User: I'm trying to understand a difficult surface on odorant-binding protein 5 from the bee genus Osmia. It sets greasy side chains among acidic ones, so a binder must bury oily surface without stranding charge. The binder is a nanobody, and both chains are numbered sequentially.
Target sequence: MAVAINAEPDDVYLDLMKDQLIHCAKKNGLTEKTPKEIFYNELERGEEKASCLVECTMKLRSFIKDSKINLDNVQEFLKIVHADEPDLLKQKQKTAVDCFDKVKDIDGCKMAFSYVKCFMEN
Starting nanobody: EVQLAESGGGLVEPGGSLRLSCAASGRTSGIYAMGWGRQAPGKQRELVATISLRGRTKYVDSVKGRFTISRDNAKNTVYLQMNSLKPEDTAVYYCNAKLIPPDGTKTDSWGQGTQVTVSS

Co-folded model of the target and the binder:
Amino acid sequence: MAVAINAEPDDVYLDLMKDQLIHCAKKNGLTEKTPKEIFYNELERGEEKASCLVECTMKLRSFIKDSKINLDNVQEFLKIVHADEPDLLKQKQKTAVDCFDKVKDIDGCKMAFSYVKCFMEN
Amino acid sequence: EVQLAESGGGLVEPGGSLRLSCAASGRTSGIYAMGWGRQAPGKQRELVATISLRGRTKYVDSVKGRFTISRDNAKNTVYLQMNSLKPEDTAVYYCNAKLIPPDGTKTDSWGQGTQVTVSS
Repeated sequence: MAVAINAEPDDVYLDLMKDQLIHCAKKNGLTEKTPKEIFYNELERGEEKASCLVECTMKLRSFIKDSKINLDNVQEFLKIVHADEPDLLKQKQKTAVDCFDKVKDIDGCKMAFSYVKCFMEN
Repeated sequence: EVQLAESGGGLVEPGGSLRLSCAASGRTSGIYAMGWGRQAPGKQRELVATISLRGRTKYVDSVKGRFTISRDNAKNTVYLQMNSLKPEDTAVYYCNAKLIPPDGTKTDSWGQGTQVTVSS
């Protein structure tokens, strides 16, 4: 069974980050894909170019600093996006912490991809 | 930079209706909510209706049941349907867009405003 990206919430995140995603896609040779195609296909494939696309995007959003997930910035982003949805905010903030713990011993493009995959699947 | 263009204001009798429109153009990525504020003479601007990217709406109590905010995501346009208008709704109505810049700092963008006058 294919794990669908959380359709409505994940679409909001993709829309908010689409300029960064498009920029990073061009940098990584993925010029013919939409933001949704990139996340949907790359969650399934785990390809090296896709992993580095995710890292590039997260760096531009300041979600990665010093080769680590910048959890404080991720949490501030979630507070802004989910300001009107306190129960969902609490759920997403917990997921962000849990997924941080799962990737703390890896780095680079693999860390970024694994973090986003963990966050989107939970 | 985002540009917000309001239209639809005017003079209307109490109990009447108006529909405001706001089109967003320019750098519209990063808009996570849109809305309408109003500023009556001598008062501070207040946000009266908002709509999120997921379509969740919020209203101040004074307009609940009378005003409806809606959004056309394909056009980056937000609408405010104002029914059962009262003299106290008289104000300049401003379109609002809430943006997340890359560094995570929130910013608001506001349009130039459109006058709504409710008078017999």
What does the site offer?

Expert: Most of it is helical. Val12, Leu16, Phe77, Ile80, Val81 and Leu88 offer hydrophobic surface, while Asp15, Asp19, Glu76, Asp84 and Glu85 bring negative charge. Lys18 and Arg61 are basic exceptions. All structures and outcomes here are computed, with binding judged by a model's interface score rather than measured.

User: Start with Lys58Tyr+Pro102Trp, which puts one aromatic in CDR2 and another in CDR3. Is this variant a stronger or weaker binder than the working design?

Expert: Weaker, by prediction. The starting nanobody has no reliably modelled placement on the target, and neither does this variant, so contacts can't explain the drop. One possible factor is that Lys58Tyr removes a positive charge that could suit an acidic surface. The two replacements can't be separated, and the starting design stays.

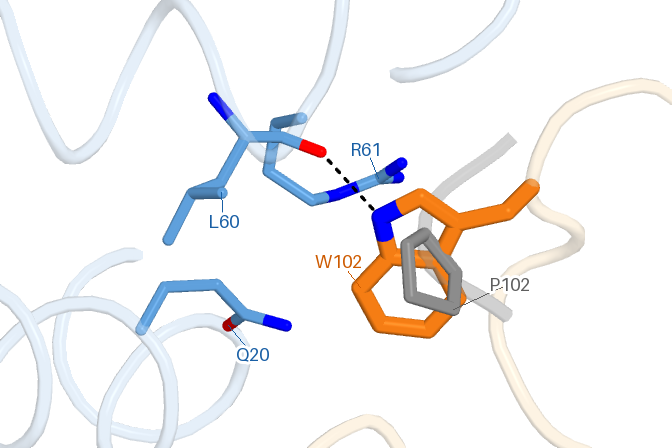
Lys58Tyr+Pro102Trp variant, close-up at Pro102Trp, with the old side chain in gray, the new one in orange and target residues Gln20, Leu60 and Arg61 in blue. Throughout, dashed lines are the polar contacts of just the one model drawn; the text counts only contacts that most of the models share.

User: Now Ser52Arg+Thr107Ala. The first adds positive charge in CDR2, and the second trims a polar side chain in CDR3. In the computational model, does the pair tighten or loosen the complex?

Expert: Neither; the predicted binding is about the same. Residues 52 and 107 have no dependable contacts before or after, so the model doesn't show whether Arg52 meets an acid. The pair isn't carried forward.

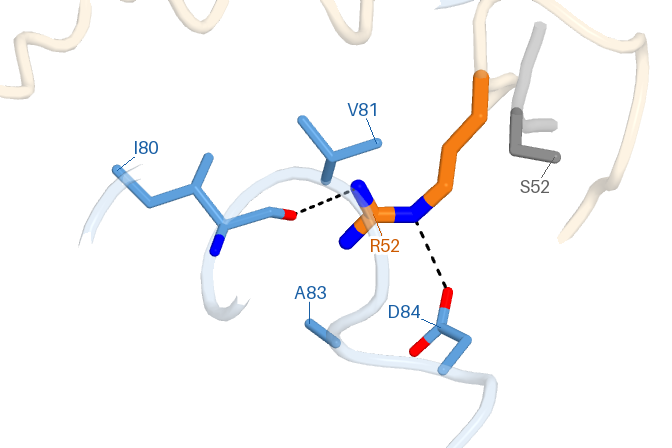
Ser52Arg+Thr107Ala variant, close-up at Ser52Arg, with target residues Ile80, Val81, Ala83 and Asp84.

User: What about Leu53Arg+Pro101Ser? It swaps a greasy CDR2 side chain for a charged one and a CDR3 proline for a small polar residue. Is it expected to keep, gain or lose binding?

Expert: It is predicted to lose binding. Neither position has a trustworthy contact in either model. Both replacements give up nonpolar surface, which may matter at a partly greasy site, but the pair doesn't show which one costs more. The starting design remains the working design.

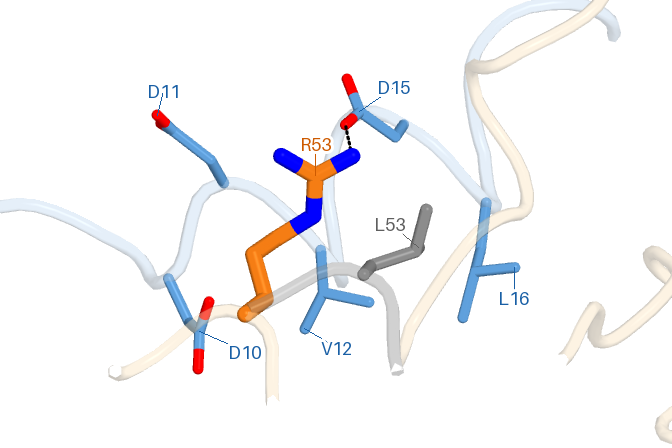
Leu53Arg+Pro101Ser variant, close-up at Leu53Arg, with target residues Asp10, Asp11, Val12, Asp15 and Leu16.

User: Next door in CDR2, Arg54Leu trades positive charge for hydrophobic bulk. Is this variant stronger or weaker than the working design?

Expert: Weaker, the model predicts. Arg54 has no reliable partner yet, and Leu54 gains none. With so many acids nearby, losing a positive charge is a plausible reason, though no modelled contact proves it. Arg54 is kept.

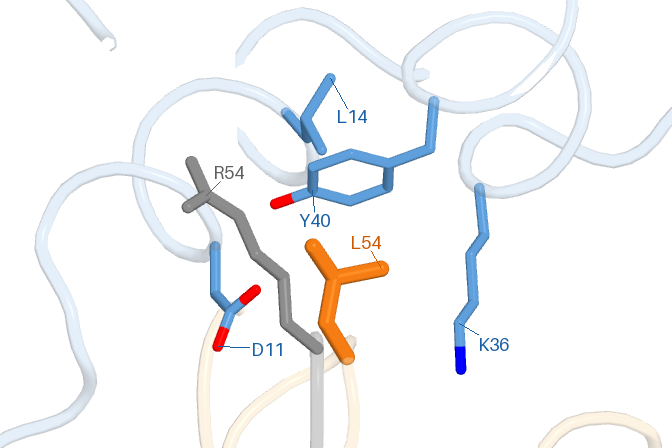
Arg54Leu, with the old binder laid onto the new pose and target residues Asp11, Leu14, Lys36 and Tyr40 shown.

User: Return to position 53, this time with an acid: Leu53Glu. Does it tighten or loosen the modelled complex?

Expert: It loosens the complex, by prediction. Again, neither side chain has a settled position against the target. Glutamate gives up leucine's greasy surface and adds negative charge where the target already has plenty, so repulsion is a reasonable inference. Leu53 stays.

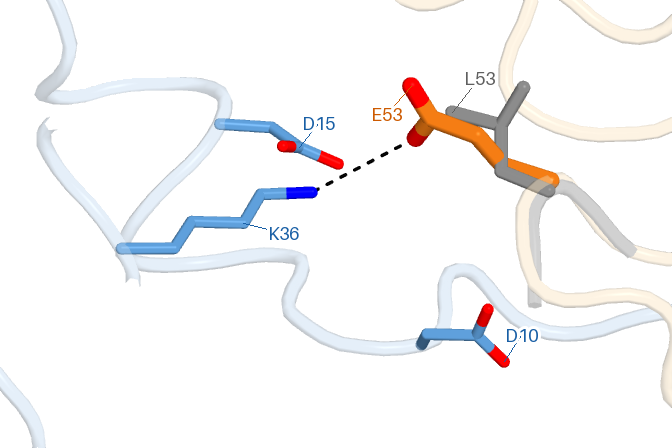
Leu53Glu, with the old binder laid onto the new pose and target residues Asp10, Asp15 and Lys36 shown.

User: In CDR1, Ser29Leu replaces a small hydroxyl side chain with a larger greasy one. Would binding be kept, gained or lost?

Expert: Binding is likely to be lost, according to the prediction. There is no dependable contact at residue 29 in either model, so the structures give no reason. All that is certain is that leucine can't hydrogen-bond through its side chain as serine can. The working design is still the starting sequence.

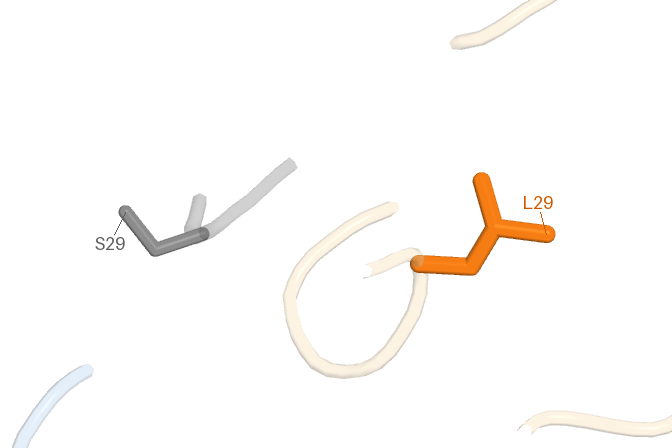
Ser29Leu in CDR1, where no target residue lies close enough to be drawn.

User: Consider Ile100Tyr in CDR3, which exchanges an aliphatic side chain for a large aromatic one with a hydroxyl. Stronger or weaker?

Expert: Stronger, by prediction, and it becomes the working design. Ile100 had no reliable placement. Tyr100 packs against the target's Arg61, Phe77 and Ile80, and its backbone hydrogen-bonds to Arg61. The broad aromatic surface probably suits this largely nonpolar patch.

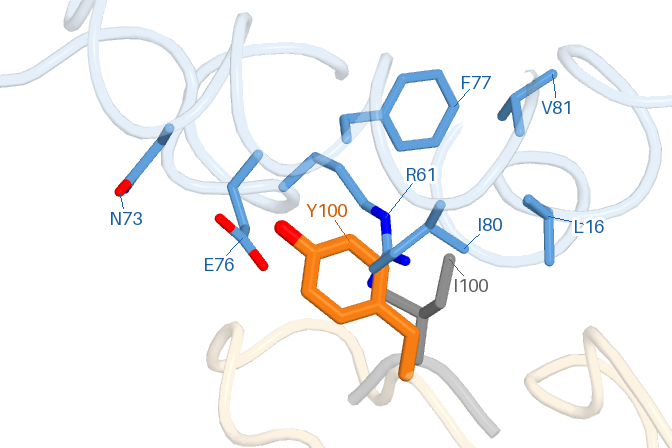
Ile100Tyr, with target residues Leu16, Arg61, Asn73, Glu76, Phe77, Ile80 and Val81.

User: With Tyr100 in place, take its neighbour: Pro101Val. Does this tighten or loosen the complex in the model?

Expert: It loosens it, the model predicts. Pro101 makes a backbone hydrogen bond to the target's Arg61, whereas Val101 can't be placed with confidence. The contacts show what is lost but not why valine should cause it. Pro101 is retained.

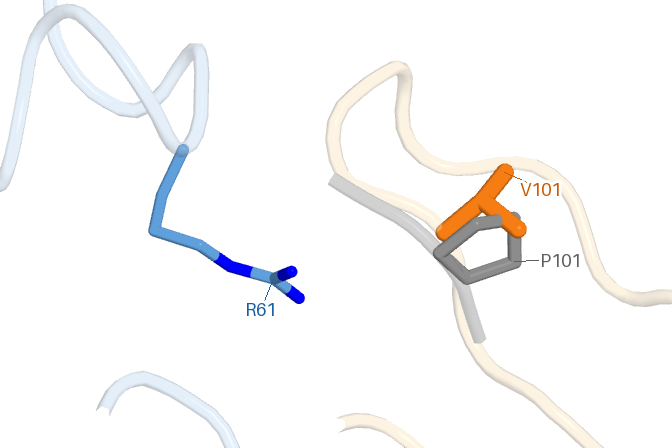
Pro101Val in CDR3, with target residue Arg61.

User: Ser29Leu can now be asked again, against the Tyr100 background. Is it expected to keep, gain or lose binding?

Expert: It is predicted to lose binding, and by a large margin. In this working design, Ser29 hydrogen-bonds to the target's Asp19. Leu29 has no reliable contact, and its side chain can't replace that polar interaction, which likely contributes to the loss. Ser29 stays.

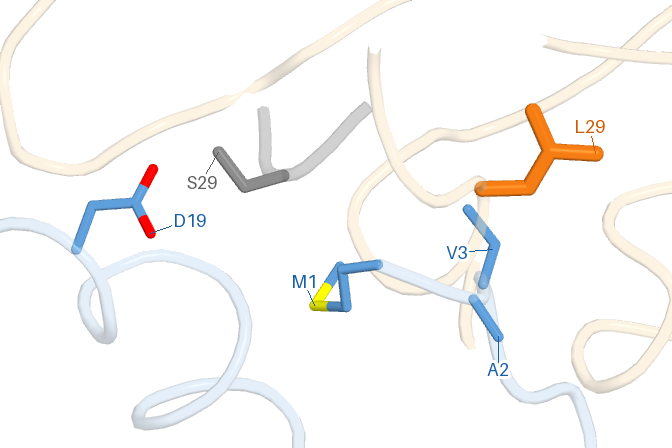
Ser29Leu, with the variant laid onto the earlier design's pose and target residues Met1, Ala2, Val3 and Asp19 shown.

User: At position 101, try a longer aliphatic side chain: Pro101Leu. Is the variant stronger or weaker than the working design?

Expert: Stronger, in the prediction, so Leu101 is carried forward beside Tyr100. The backbone hydrogen bond to Arg61 is present both before and after, and Ser29 in CDR1 now also packs against Asp19. That added contact is modest, and nothing at residue 101 itself clearly accounts for the gain.

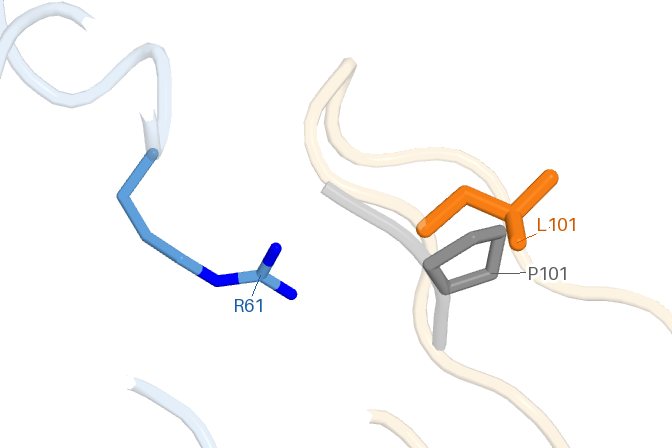
Pro101Leu in CDR3, with target residue Arg61.

User: Tyr100Val+Gly104Val makes one CDR3 side chain smaller and gives another position a side chain it lacked. Does the pair tighten or loosen the modelled complex?

Expert: It tightens the complex, by prediction, and both valines are carried forward. Tyr100 packed on Arg61, Phe77 and Ile80 and hydrogen-bonded to the backbone of Asn73. Val100 keeps Phe77 and Ile80, with a backbone hydrogen bond to Arg61. Gly104 had no steady contact; Val104 packs on Asn73, Glu76 and Phe77.

Elsewhere, Thr28 gains a hydrogen bond to Lys18 and Gly30 a backbone pairing with Leu16, while Arg54 loses its salt bridge with Asp10 and its hydrogen bond to the backbone of Val81. The new hydrophobic contact at 104 may help, but the gain belongs to the pair.

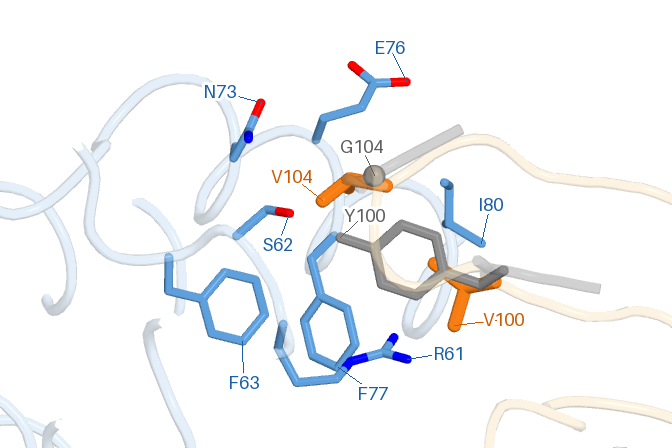
Tyr100Val+Gly104Val, with target residues Arg61, Ser62, Phe63, Asn73, Glu76, Phe77 and Ile80.

User: Further along CDR3, Lys106Pro removes a charged, flexible side chain. Should binding be kept, gained or lost?

Expert: Binding is likely to be gained, the model predicts, and Pro106 joins the working design. Both Lys106 and Pro106 pack on the target's Ile80, while Ser29 loses its packing against Lys18. An uncharged side chain may simply be the better match for isoleucine.

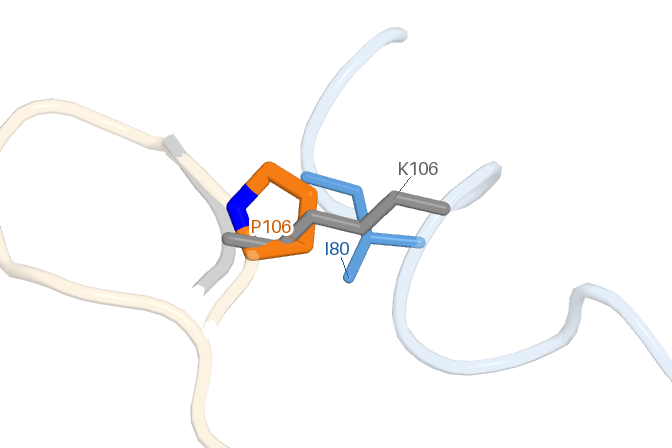
Lys106Pro in CDR3, with target residue Ile80.

User: Arg54Lys keeps the positive charge in CDR2 but changes the group that carries it. Stronger or weaker than the working design?

Expert: Weaker, by prediction. Arg54 packs on the target's Leu88, despite sitting near the like-charged Lys92. Lys54 packs on Val12 instead, and the binder's Lys58 loses its packing against Asp84. Keeping the charge is evidently not enough in the model; the lost contacts may explain why. Arg54 remains.

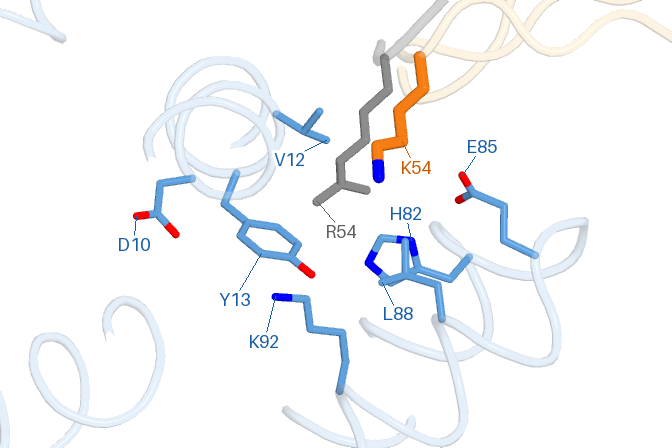
Arg54Lys, with target residues Asp10, Val12, Tyr13, His82, Glu85, Leu88 and Lys92.

User: Ser29Phe+Tyr32Val alters CDR1 twice, adding an aromatic at one position and removing one at the other. Does it tighten or loosen the complex?

Expert: It loosens the complex severely, in the prediction. Ser29 hydrogen-bonds to Asp19 through both backbone and side chain and packs on it, while Tyr32 packs on Ile80 and Val81. Neither Phe29 nor Val32 has a dependable placement. Phenylalanine can't supply serine's polar contact, and valine has less surface than tyrosine, but their shares of the damage are unknown. Both original residues stay.

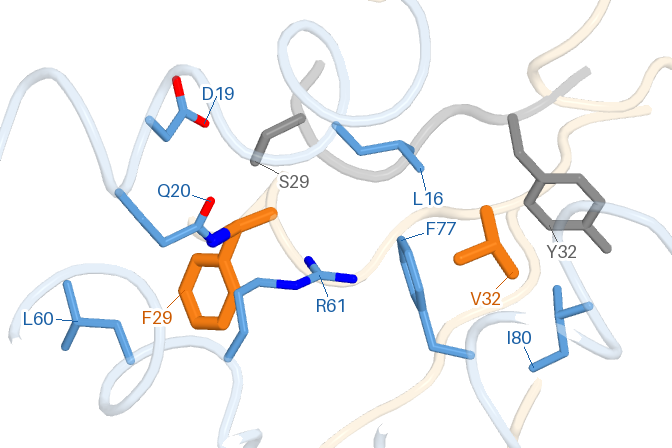
Ser29Phe+Tyr32Val, with target residues Leu16, Asp19, Gln20, Leu60, Arg61, Phe77 and Ile80.

User: Between those positions, Ile31Trp enlarges a hydrophobic side chain. Is it expected to keep, gain or lose binding?

Expert: It is predicted to lose binding by a wide margin. Both Ile31 and Trp31 only graze the target's Leu16, so the added bulk earns no real packing. Nearby, Thr28 loses its hydrogen bond to Lys18. That single loss hardly seems to explain so large a drop. Ile31 is kept.

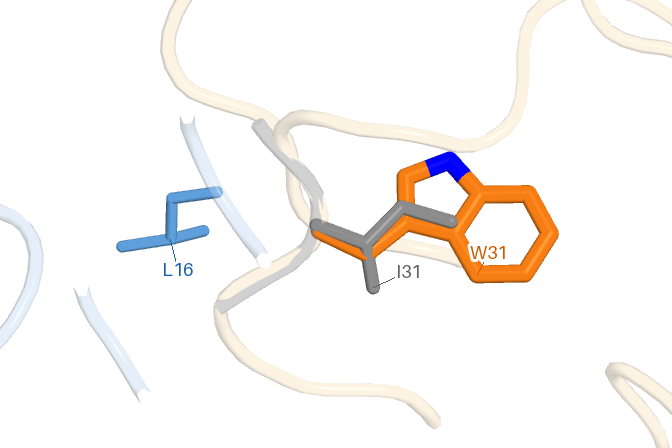
Ile31Trp in CDR1, with target residue Leu16.

User: Val100Leu+Asp103Asn lengthens one CDR3 side chain and neutralises another. Is the variant stronger or weaker?

Expert: Far weaker, by prediction. Val100 packs on Phe77, Ile80 and Val81; Leu100 keeps the backbone hydrogen bond to Arg61 but packs on Arg61 and Phe77 instead. Asp103 lightly touches Ser62, and Asn103 adds only a slight touch on Asn73.

Arg54 gains hydrogen bonds to Asn6 and Ala7, and Arg56 packs on Asp84. Against that, Thr28 loses Lys18, Gly30 loses Leu16 and Tyr32 loses Val81. Those CDR1 losses probably weigh more, though neither replacement can be blamed alone. Val100 and Asp103 stay.

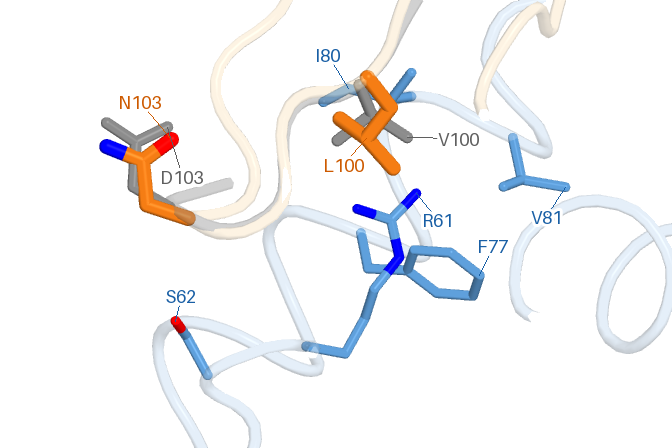
Val100Leu+Asp103Asn, with target residues Arg61, Ser62, Phe77, Ile80 and Val81.

User: Back in CDR2, Ser52Asn offers a longer polar side chain. Does it tighten or loosen the modelled complex?

Expert: It tightens the complex, the model predicts, and Asn52 is carried forward. Ser52 has no steady contact with the target, while Asn52 hydrogen-bonds to Glu85. Its extra length and amide group plausibly let it satisfy that acid.

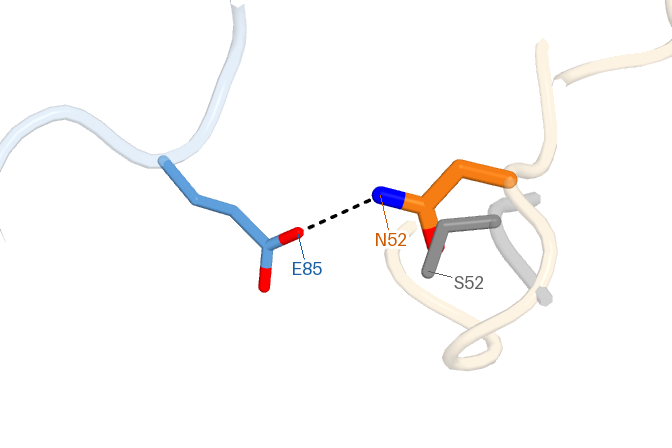
Ser52Asn in CDR2, with target residue Glu85.

User: And Arg56Lys, another swap of one positive side chain for another? Would it keep, gain or lose binding?

Expert: It is likely to keep binding, at about the same predicted level. Both side chains hydrogen-bond to the backbone of Asp84, though only Arg56 also packs on that residue. The retained charge and hydrogen bond may be why little changes. With no predicted gain, Arg56 stays.

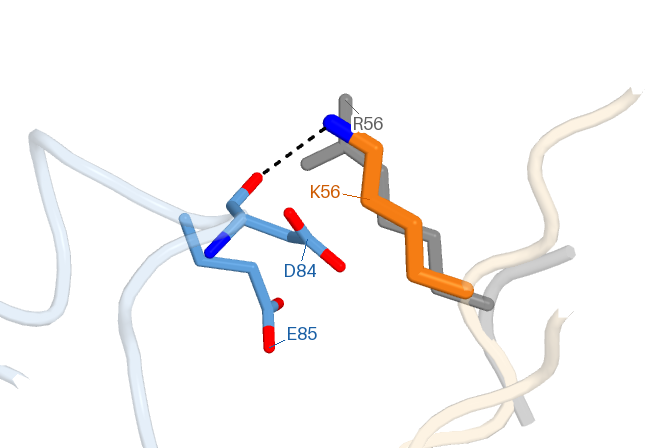
Arg56Lys in CDR2, with target residues Asp84 and Glu85.

User: Which design comes out best overall?

Expert: The working design after Ser52Asn does. Relative to the start it carries Ser52Asn, Ile100Val, Pro101Leu, Gly104Val and Lys106Pro, and its predicted binding is far stronger, with a confidently modelled interface.
Best design: EVQLAESGGGLVEPGGSLRLSCAASGRTSGIYAMGWGRQAPGKQRELVATINLRGRTKYVDSVKGRFTISRDNAKNTVYLQMNSLKPEDTAVYYCNAKLVLPDVTPTDSWGQGTQVTVSS

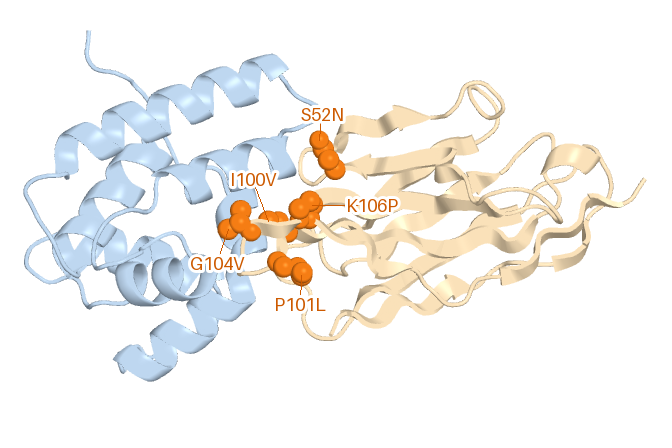
The whole final complex, with the target in pale blue, the binder in pale orange and the side chains that differ from the start as orange spheres.

User: So what does this target want from a binder?

Expert: The predictions favor a division of labour. In CDR3, compact hydrophobic side chains suit the helical patch: Val100 on Phe77 and Ile80, Val104 alongside Asn73, Glu76 and Phe77, and Pro106 on Ile80. Tyr100 also improves on isoleucine, so small size isn't the only answer there. Leu101 is favored over proline and valine, for reasons the contacts leave open.

CDR1 needs polarity at 29, where serine meets Asp19; leucine fares badly there twice, and phenylalanine does so alongside Tyr32Val. Tyr32 covers Ile80 and Val81, and Ile31 has no use for tryptophan's bulk.

CDR2 answers the acids. Asn52 reaches Glu85, Arg54 forms a salt bridge with it, and Lys58 forms one with Asp84. Position 56 tolerates arginine or lysine, but 54 favors arginine over both lysine and leucine. Between them, Leu53 packs on Val12 and Leu16, and glutamate there is unfavorable; arginine also fares worse, though only tested together with Pro101Ser.

What to avoid, then, is added negative charge near the acids, a greasy side chain in place of Ser29, and bulk that finds nothing to pack against. These remain modelled preferences; whether the nanobody actually binds is unknown.